# Reshaping a nanobody against a bacterial ArsR-type protein

The target is a bacterial HTH arsR-type domain-containing protein, or possibly one domain of it: MRRIVLEERARILRALGTGSRMQILEILKAGPLEVGALAQQIDISQSAVSQHLKVLKELNLVSDRRRSYFIYYSLNPQEFARLEEMMMAVCRISSERSLRRVRRERLSALRDQLKAELERVQQALSMLKEEEEA

The binder is a nanobody (VHH), which starts as: QVQLVESGGGLVQPGGSLRLSCAASGSGYRPNRMGWYRQAPGEQRESVASMNIVGITAYADSVKGRFTISRDNAKNTVALQMNSLKPEDTAVYYCHALLTVGGDIYDYWGQGTQVTVSS

The two are predicted to dock like this:
């Protein structure tokens, strides 16, 4: 059980550890594309793009749809969500309480920054109102 | 059902300009991408330029700096401004629209317009 999960994680990470495959995934975030259009956006051959897509499809990270002139490839949203959860599990080194504390600290800092900006805007509006009344 | 109506092709001298236009009609959905493909005799149809719904463009290396794609999302219209035309740009140019509905993909093609660059 645990070995099978670790082997699956390793296989996915090896597939993502290629710059060209990462570029393909980034391009496909903007919607489906065929191999020729993908190759035009990255500096590799059309046959190399096809080989990368085969690997990504075997891992269910992309799917294909055949149409009259082209095969279009797109991201699988459910598998991308599973990938996100897998990466969070790989990176988890703290207790849930520790993570809530870090999140609270970050949100408090953002709140203080936004309060400061709001106060600056309110002061500017007050000065404009005084000028109109003058 | 999407229908694509193209215009603007023709014959032009090297160094000249043309503007292709394509309007998509007949669907309640906006295409995810619209753009242009071209096909010269004996060659495969290739992507020339495209734009997605948020305005991100992609161009074939052979046309970068010479061709400019623009899109009116309200009218589902795409145009291709073609400057500094070369004999190598001679091809049939096809308007293309890519629509995603319910997780499925639909591609639509115009009938094509001939662009000829010759002295």

The site spans helical target residues (Ile27, Ala30, Ala37, Gln40, Gln41), strand residues (Arg65, Arg67, Phe70, Tyr72, Ser74) and loops containing Gly31 to Glu34, Asp43, Ser68 and Tyr69. The nanobody meets it with both its CDR loops and its framework. Numbering runs sequentially along each chain and follows no antibody scheme.

Every structure and every verdict on binding here comes from computation, with nothing measured at the bench. Each variant is built from the best design so far, called the parent sequence, and compared with it.

## D104T

Asp104, in the binder's CDR3, forms a salt bridge with target Arg65. Swapping it for threonine brings a large predicted loss, and the variant has no reliable modelled pose. Threonine is neutral, so the missing charge pair is a likely cause. The parent sequence stays.

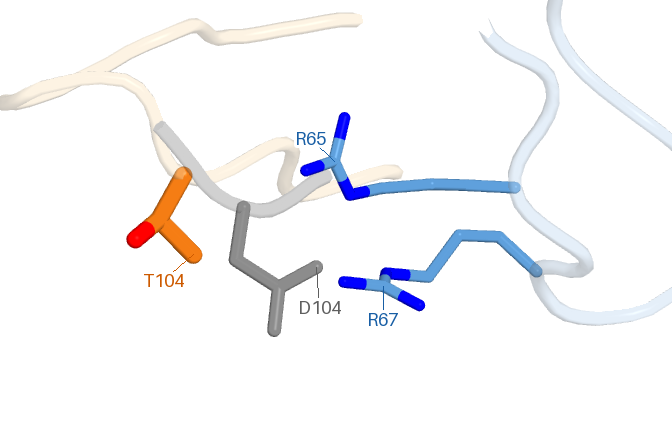
D104T beside target Arg65 and Arg67, with the old side chain gray, the new one orange and target residues blue. In every panel, a dashed line is a polar contact in that particular model; only those that persist from model to model count as bonds in the text.

## N52D, Y106G and D107E

Asn52 in CDR2 grazes target Ala30, and Tyr106 in CDR3 brushes target Arg67. Its neighbour Asp107 rests against target Arg67 and Tyr72, hydrogen bonding to the latter. They become aspartate, glycine and glutamate, respectively.

This variant is predicted to bind far worse and is dropped. No dependable pose emerges. Glutamate keeps the charge at 107 but may reach too far for the hydrogen bond, though either other swap could be responsible.

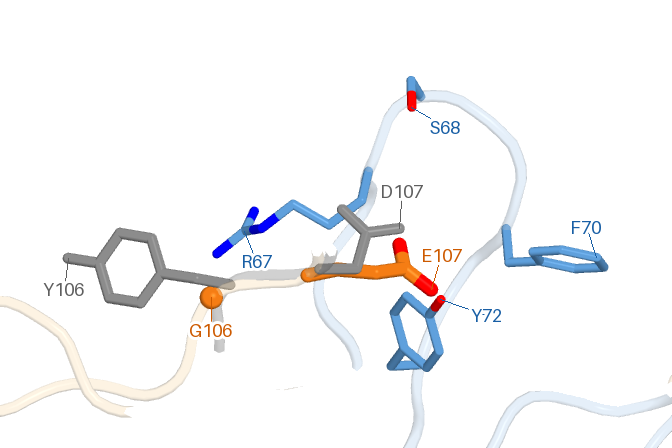
D107E and Y106G laid onto the parent's pose, near target Arg67, Ser68, Phe70 and Tyr72.

## N52A

Here the binder's Asn52, with its slight touch on target Ala30, shrinks to alanine. The predicted effect is positive, and N52A joins the parent sequence.

Ala52 still only grazes Ala30, but contacts shift nearby: binder Arg33 gains a hydrogen bond to the backbone of target Gly31, while binder Leu98 loses its packing against target Pro32. A smaller residue may give Arg33 room to settle against the target loop.

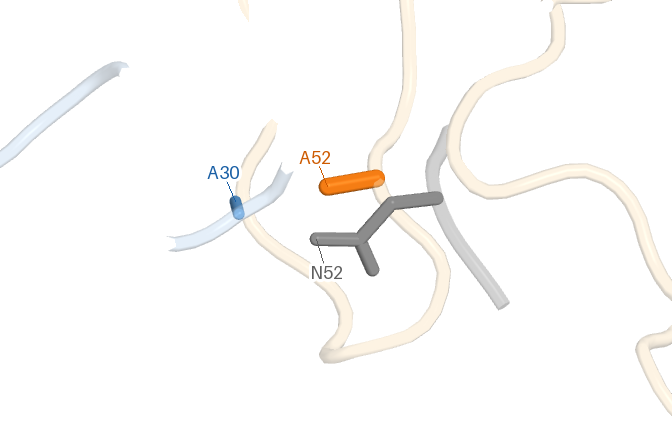
N52A next to target Ala30.

## I105M and D107G

Ile105 in CDR3 nestles against target Pro32, Arg65 and Tyr72, and its backbone hydrogen bonds to Arg67. It becomes methionine, while binder Asp107, another partner of Tyr72, becomes glycine.

Together the swaps are expected to reduce affinity sharply, so neither is kept. The binder cannot be placed with confidence. Trading a branched side chain for a flexible one while deleting a carboxylate plausibly loosens CDR3's hold on the strands.

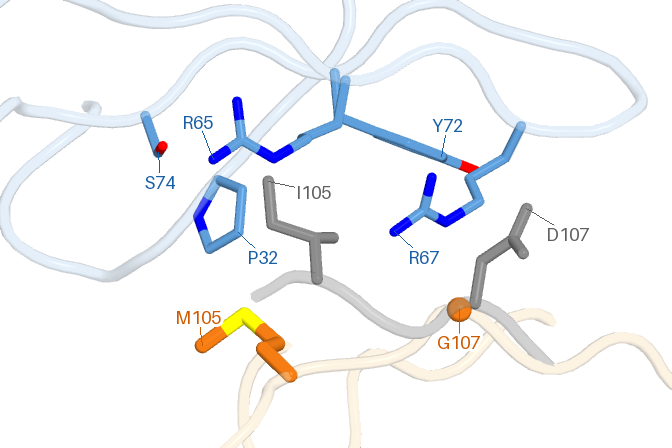
I105M and D107G laid onto the parent's pose, with target Pro32, Arg65, Arg67, Tyr72 and Ser74.

## T100I, I105S and D107F

Within CDR3, Thr100, which skims target Pro32, becomes isoleucine. Ile105 and Asp107, both lying against target Tyr72, become serine and phenylalanine.

The result is a large predicted loss, with no trustworthy pose, and the parent sequence stands. Serine offers little of isoleucine's nonpolar surface and phenylalanine cannot supply aspartate's hydrogen bond, although their effects cannot be separated here.

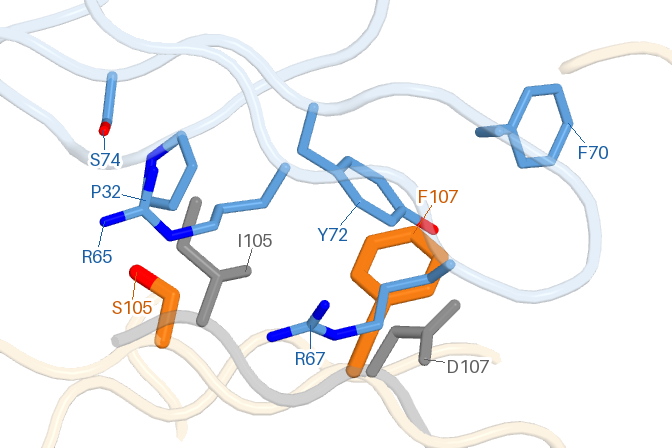
I105S and D107F laid onto the parent's pose, among target residues including Pro32, Arg65, Arg67 and Tyr72.

## R33H and L98T

Arg33 in CDR1 hydrogen bonds to the target backbone at Ile27, Gly31 and Pro32, and lies against Ala30 and Leu33. It becomes histidine. Leu98 in CDR3, which leans on target Tyr72, becomes threonine.

The pair is predicted to be very harmful and is discarded. There is no reliable pose to inspect, but both replacements are shorter and may fail to reach their partners.

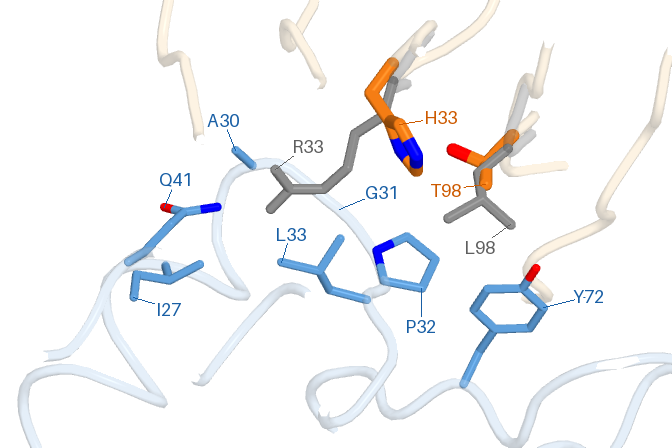
R33H and L98T laid onto the parent's pose, with target Ile27, Ala30 to Leu33, Gln41 and Tyr72.

## N32R, R33S and D104H

Asn32 in CDR1, in light contact with target Ala30 and Gly31, becomes arginine, and the backbone-binding Arg33 beside it becomes serine. Binder Asp104, which in this parent forms salt bridges with target Arg65 and Arg67, becomes histidine.

Predicted binding is far worse, and the swaps are left behind. The pose is uncertain, perhaps because the variant gives up polar anchors in CDR1 and CDR3 at once.

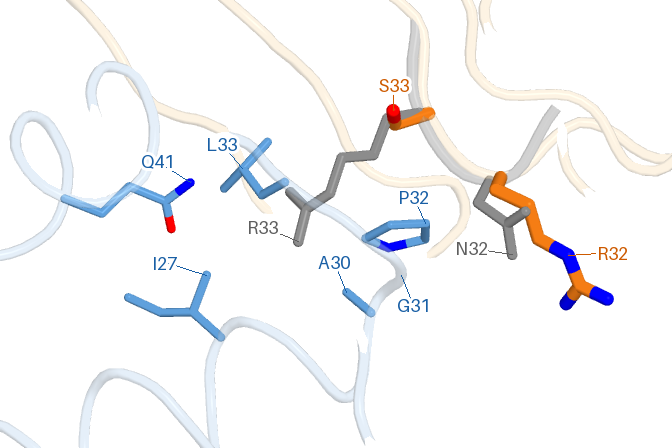
R33S and N32R laid onto the parent's pose, facing target Ile27, Ala30 to Leu33 and Gln41.

## R33D and A52W

This variant puts aspartate in place of binder Arg33, on the target's Gly31 loop, and tryptophan in place of Ala52, at the edge of target Ala30.

The predicted effect is strongly negative, with no convincing pose, so the parent sequence is unchanged. Aspartate cannot donate hydrogen bonds to backbone carbonyls as arginine does, and a bulky residue at 52 could crowd the same area.

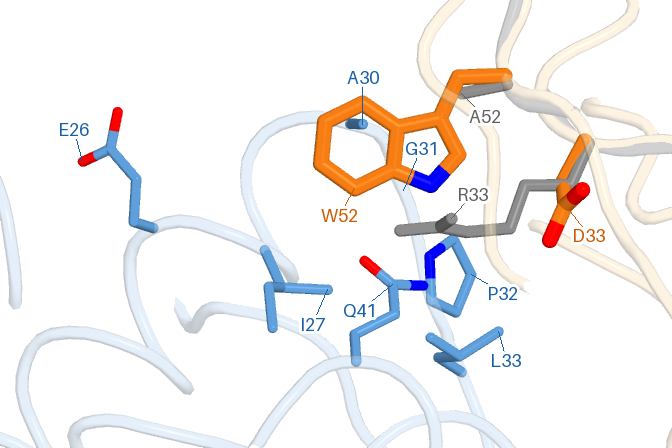
R33D and A52W laid onto the parent's pose, near target Glu26, Ile27, Ala30 to Leu33 and Gln41.

## D104A

Binder Asp104, paired with target Arg65 and Arg67, is cut back to alanine. The swap is expected to reduce affinity and is not kept.

Ala104 makes no lasting target contact. Binder Asp107 gains a hydrogen bond to target Ser68, but framework Tyr37 and Ser47 lose their packing against target Glu34 and Ala37. As with threonine, losing the negative charge is the simplest explanation.

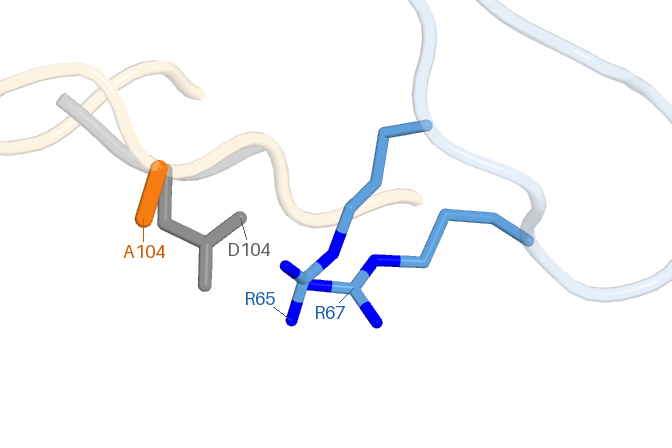
D104A beside target Arg65 and Arg67.

## R33W and T57A

Binder Arg33, hydrogen bonded to the target backbone at Ile27, Gly31 and Pro32, becomes tryptophan. Thr57 in CDR2, which has no stable target contact, becomes alanine. This variant is predicted to bind better and becomes the parent sequence.

Trp33 lies against target Ile27, Ala30, Gly31, Leu33 and Gln41, and retains hydrogen bonds to the backbone of Gly31 and Pro32. Binder Asn32 now hydrogen bonds to the backbone of target Ala30 and rests on Gly31, while framework Arg45 meets target Phe70. Ala57 only brushes target Gln41.

Tryptophan's broad ring and NH donor seem well suited to a nonpolar patch with exposed backbone, although T57A may share the credit.

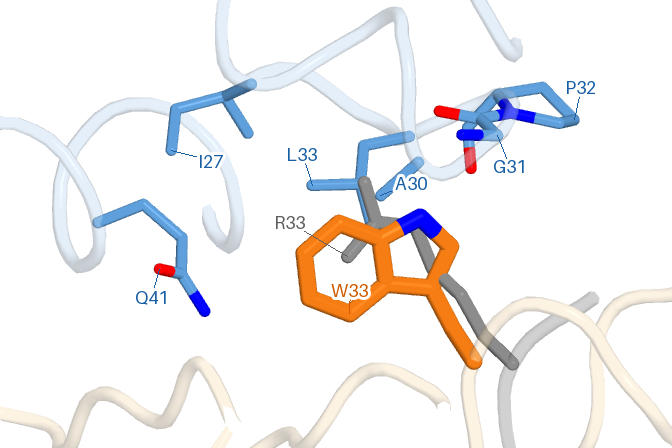
R33W among target Ile27, Ala30, Gly31, Pro32, Leu33 and Gln41.

## A57V and Y59R

In CDR2, Ala57 and Tyr59 lightly touch target Gln41 and Gln40, respectively. Changing them to valine and arginine gives a predicted loss, so the parent sequence stays.

The new side chains remain just as peripheral. However, binder Asn32 loses its hydrogen bond to target Ala30, and binder Trp33 and Arg45 lose their packing against target Gln41 and Phe70. Changes at the rim may nudge the whole binder.

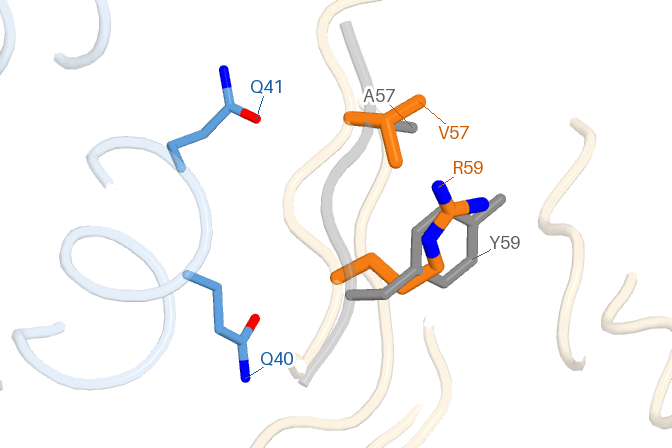
Y59R and A57V beside target Gln40 and Gln41.

## L98Y, D104Q and D107F

All three swaps fall in CDR3. Leu98 sits against target Leu33 and Tyr72, Asp104 pairs with target Arg65 and Arg67, and Asp107 hydrogen bonds to target Ser68 and Tyr72.

With tyrosine, glutamine and phenylalanine in their places, the variant is predicted to bind far worse and is set aside. It has no dependable pose. Removing both acids beside the target's arginines could be costly, as could adding two rings.

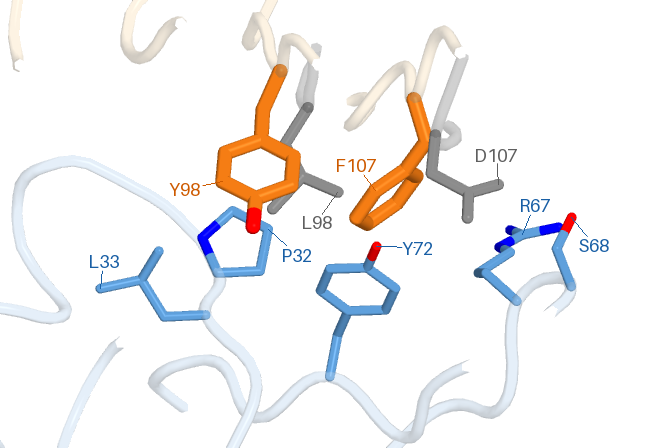
D107F and L98Y with target Pro32, Leu33, Arg67, Ser68 and Tyr72.

## R30I, I53R and Y59F

Arg30 in CDR1 and Ile53 in CDR2, neither in steady contact with the target, become isoleucine and arginine. Binder Tyr59, grazing target Gln40, becomes phenylalanine.

The combination is expected to enhance affinity, and all three swaps enter the parent sequence. Ile30 and Arg53 still make no stable contact, and Phe59 still only grazes Gln40. The contacts do not explain this gain.

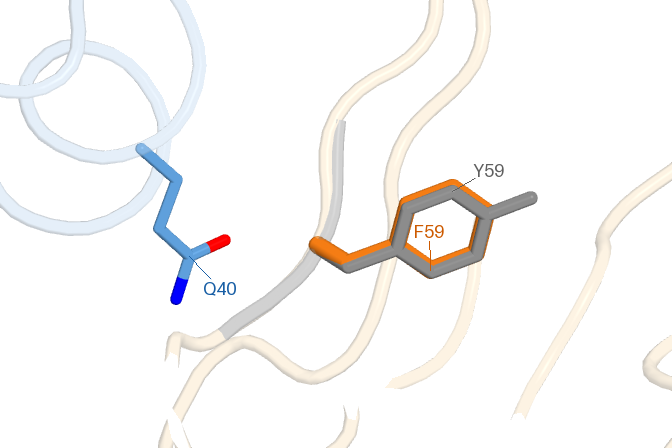
Y59F next to target Gln40.

## G28S

Gly28 in CDR1, which has no regular partner on the target, becomes serine. The swap is predicted to be harmless but brings no clear gain, and is not carried forward. Ser28 also stays off the target, which probably explains the indifference.

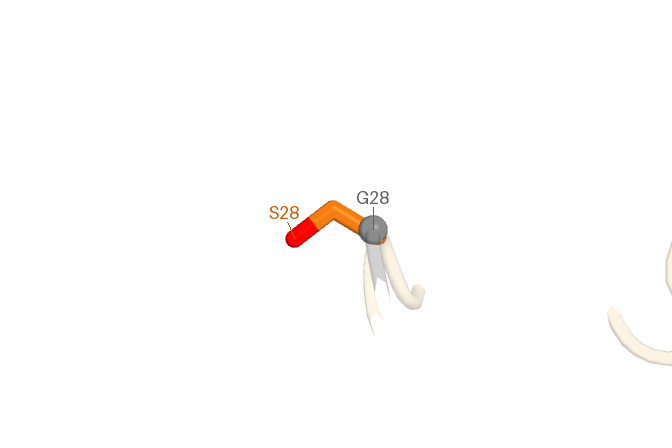
G28S, with no target residue close enough to draw.

## G103S

Gly103 in CDR3 makes no lasting target contact. With serine there, predicted binding is about the same, and the parent sequence keeps glycine. Ser103 just reaches target Arg65, apparently too lightly to matter.

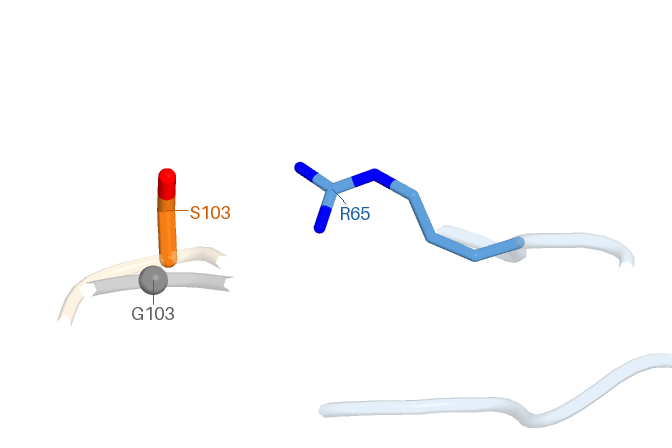
G103S near target Arg65, with the parent laid onto the variant's pose.

## Y29F, F59Y and G103S

Tyr29 in CDR1 and Gly103 in CDR3, both without steady target contacts, become phenylalanine and serine. Binder Phe59, at the fringe of target Gln40, returns to tyrosine.

The predicted effect is roughly neutral, and the parent sequence stands. Phe29 stays clear, Tyr59 skims Gln40, and the backbone of Ser103 hydrogen bonds to target Arg65 without a net benefit. This hints that Y59F was not the main source of the earlier gain, though the accompanying swaps leave room for doubt.

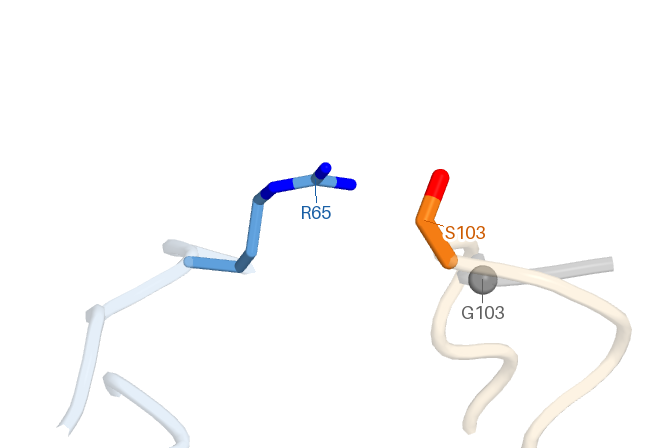
G103S beside target Arg65.

## L98Y

Leu98 in CDR3, tucked against target Leu33 and Tyr72, now becomes tyrosine on its own. The swap is predicted to be very harmful and is rejected.

No reliable pose remains, suggesting that the space suits leucine and cannot take a longer, rigid ring. This swap alone could account for the predicted loss when it was combined with D104Q and D107F.

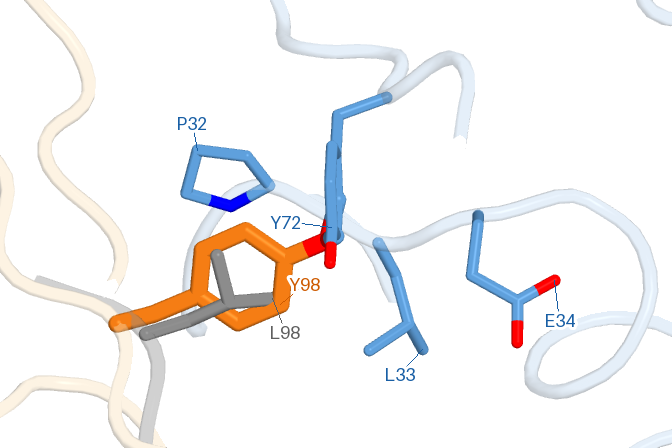
L98Y among target Pro32, Leu33, Glu34 and Tyr72.

## The resulting design: R30I, R33W, N52A, I53R, T57A and Y59F

The best design overall carries these six swaps. It is predicted to bind far better than the starting nanobody, and its interface is modelled with confidence.

Its sequence is: QVQLVESGGGLVQPGGSLRLSCAASGSGYIPNWMGWYRQAPGEQRESVASMARVGIAAFADSVKGRFTISRDNAKNTVALQMNSLKPEDTAVYYCHALLTVGGDIYDYWGQGTQVTVSS

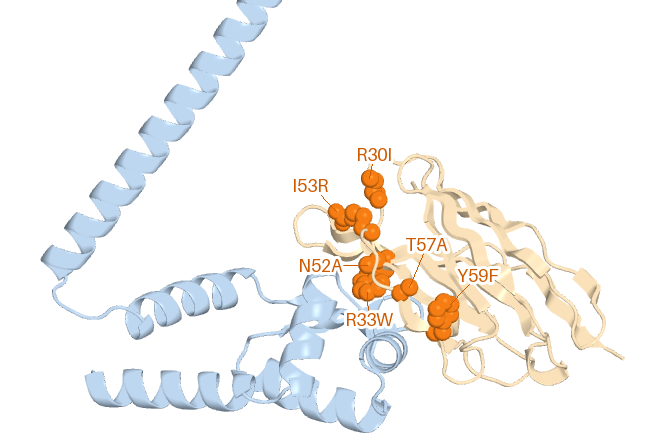
The whole final complex, with the target pale blue, the binder pale orange and side chains that differ from the start as orange spheres.

## What this target wants from a binder

Along the target's strands, the predictions favor the original CDR3. Binder Asp104 supplies a negative charge for target Arg65. Leu98 and Ile105 provide aliphatic packing around target Tyr72, to which binder His96 and Asp107 hydrogen bond. Single swaps support keeping Asp104 and Leu98, while the case for Ile105 and Asp107 rests on combined swaps.

Around target Ile27 to Leu33, they favor a large hydrogen bond donor at binder position 33, with tryptophan in the best design, helped by Asn32. Nearby, at 52, alanine is preferred to asparagine.

Positions that were never varied complete the modelled interface. Framework Tyr37, Arg45 and Trp109 cover target Glu34, Tyr69 and Phe70. Binder Ser47, Ser50 and Ala58 meet the target helix bearing Gln40 and Gln41, and binder Lys64 pairs with target Asp43, although the like-charged binder Asp61 sits close by.

The predictions argue against neutralizing binder position 104 or putting tyrosine at 98 and, less directly, against shortening 33, replacing 105 or 107, or combining valine at 57 with arginine at 59. Serine is tolerated at 28 and 103, but offers no predicted gain.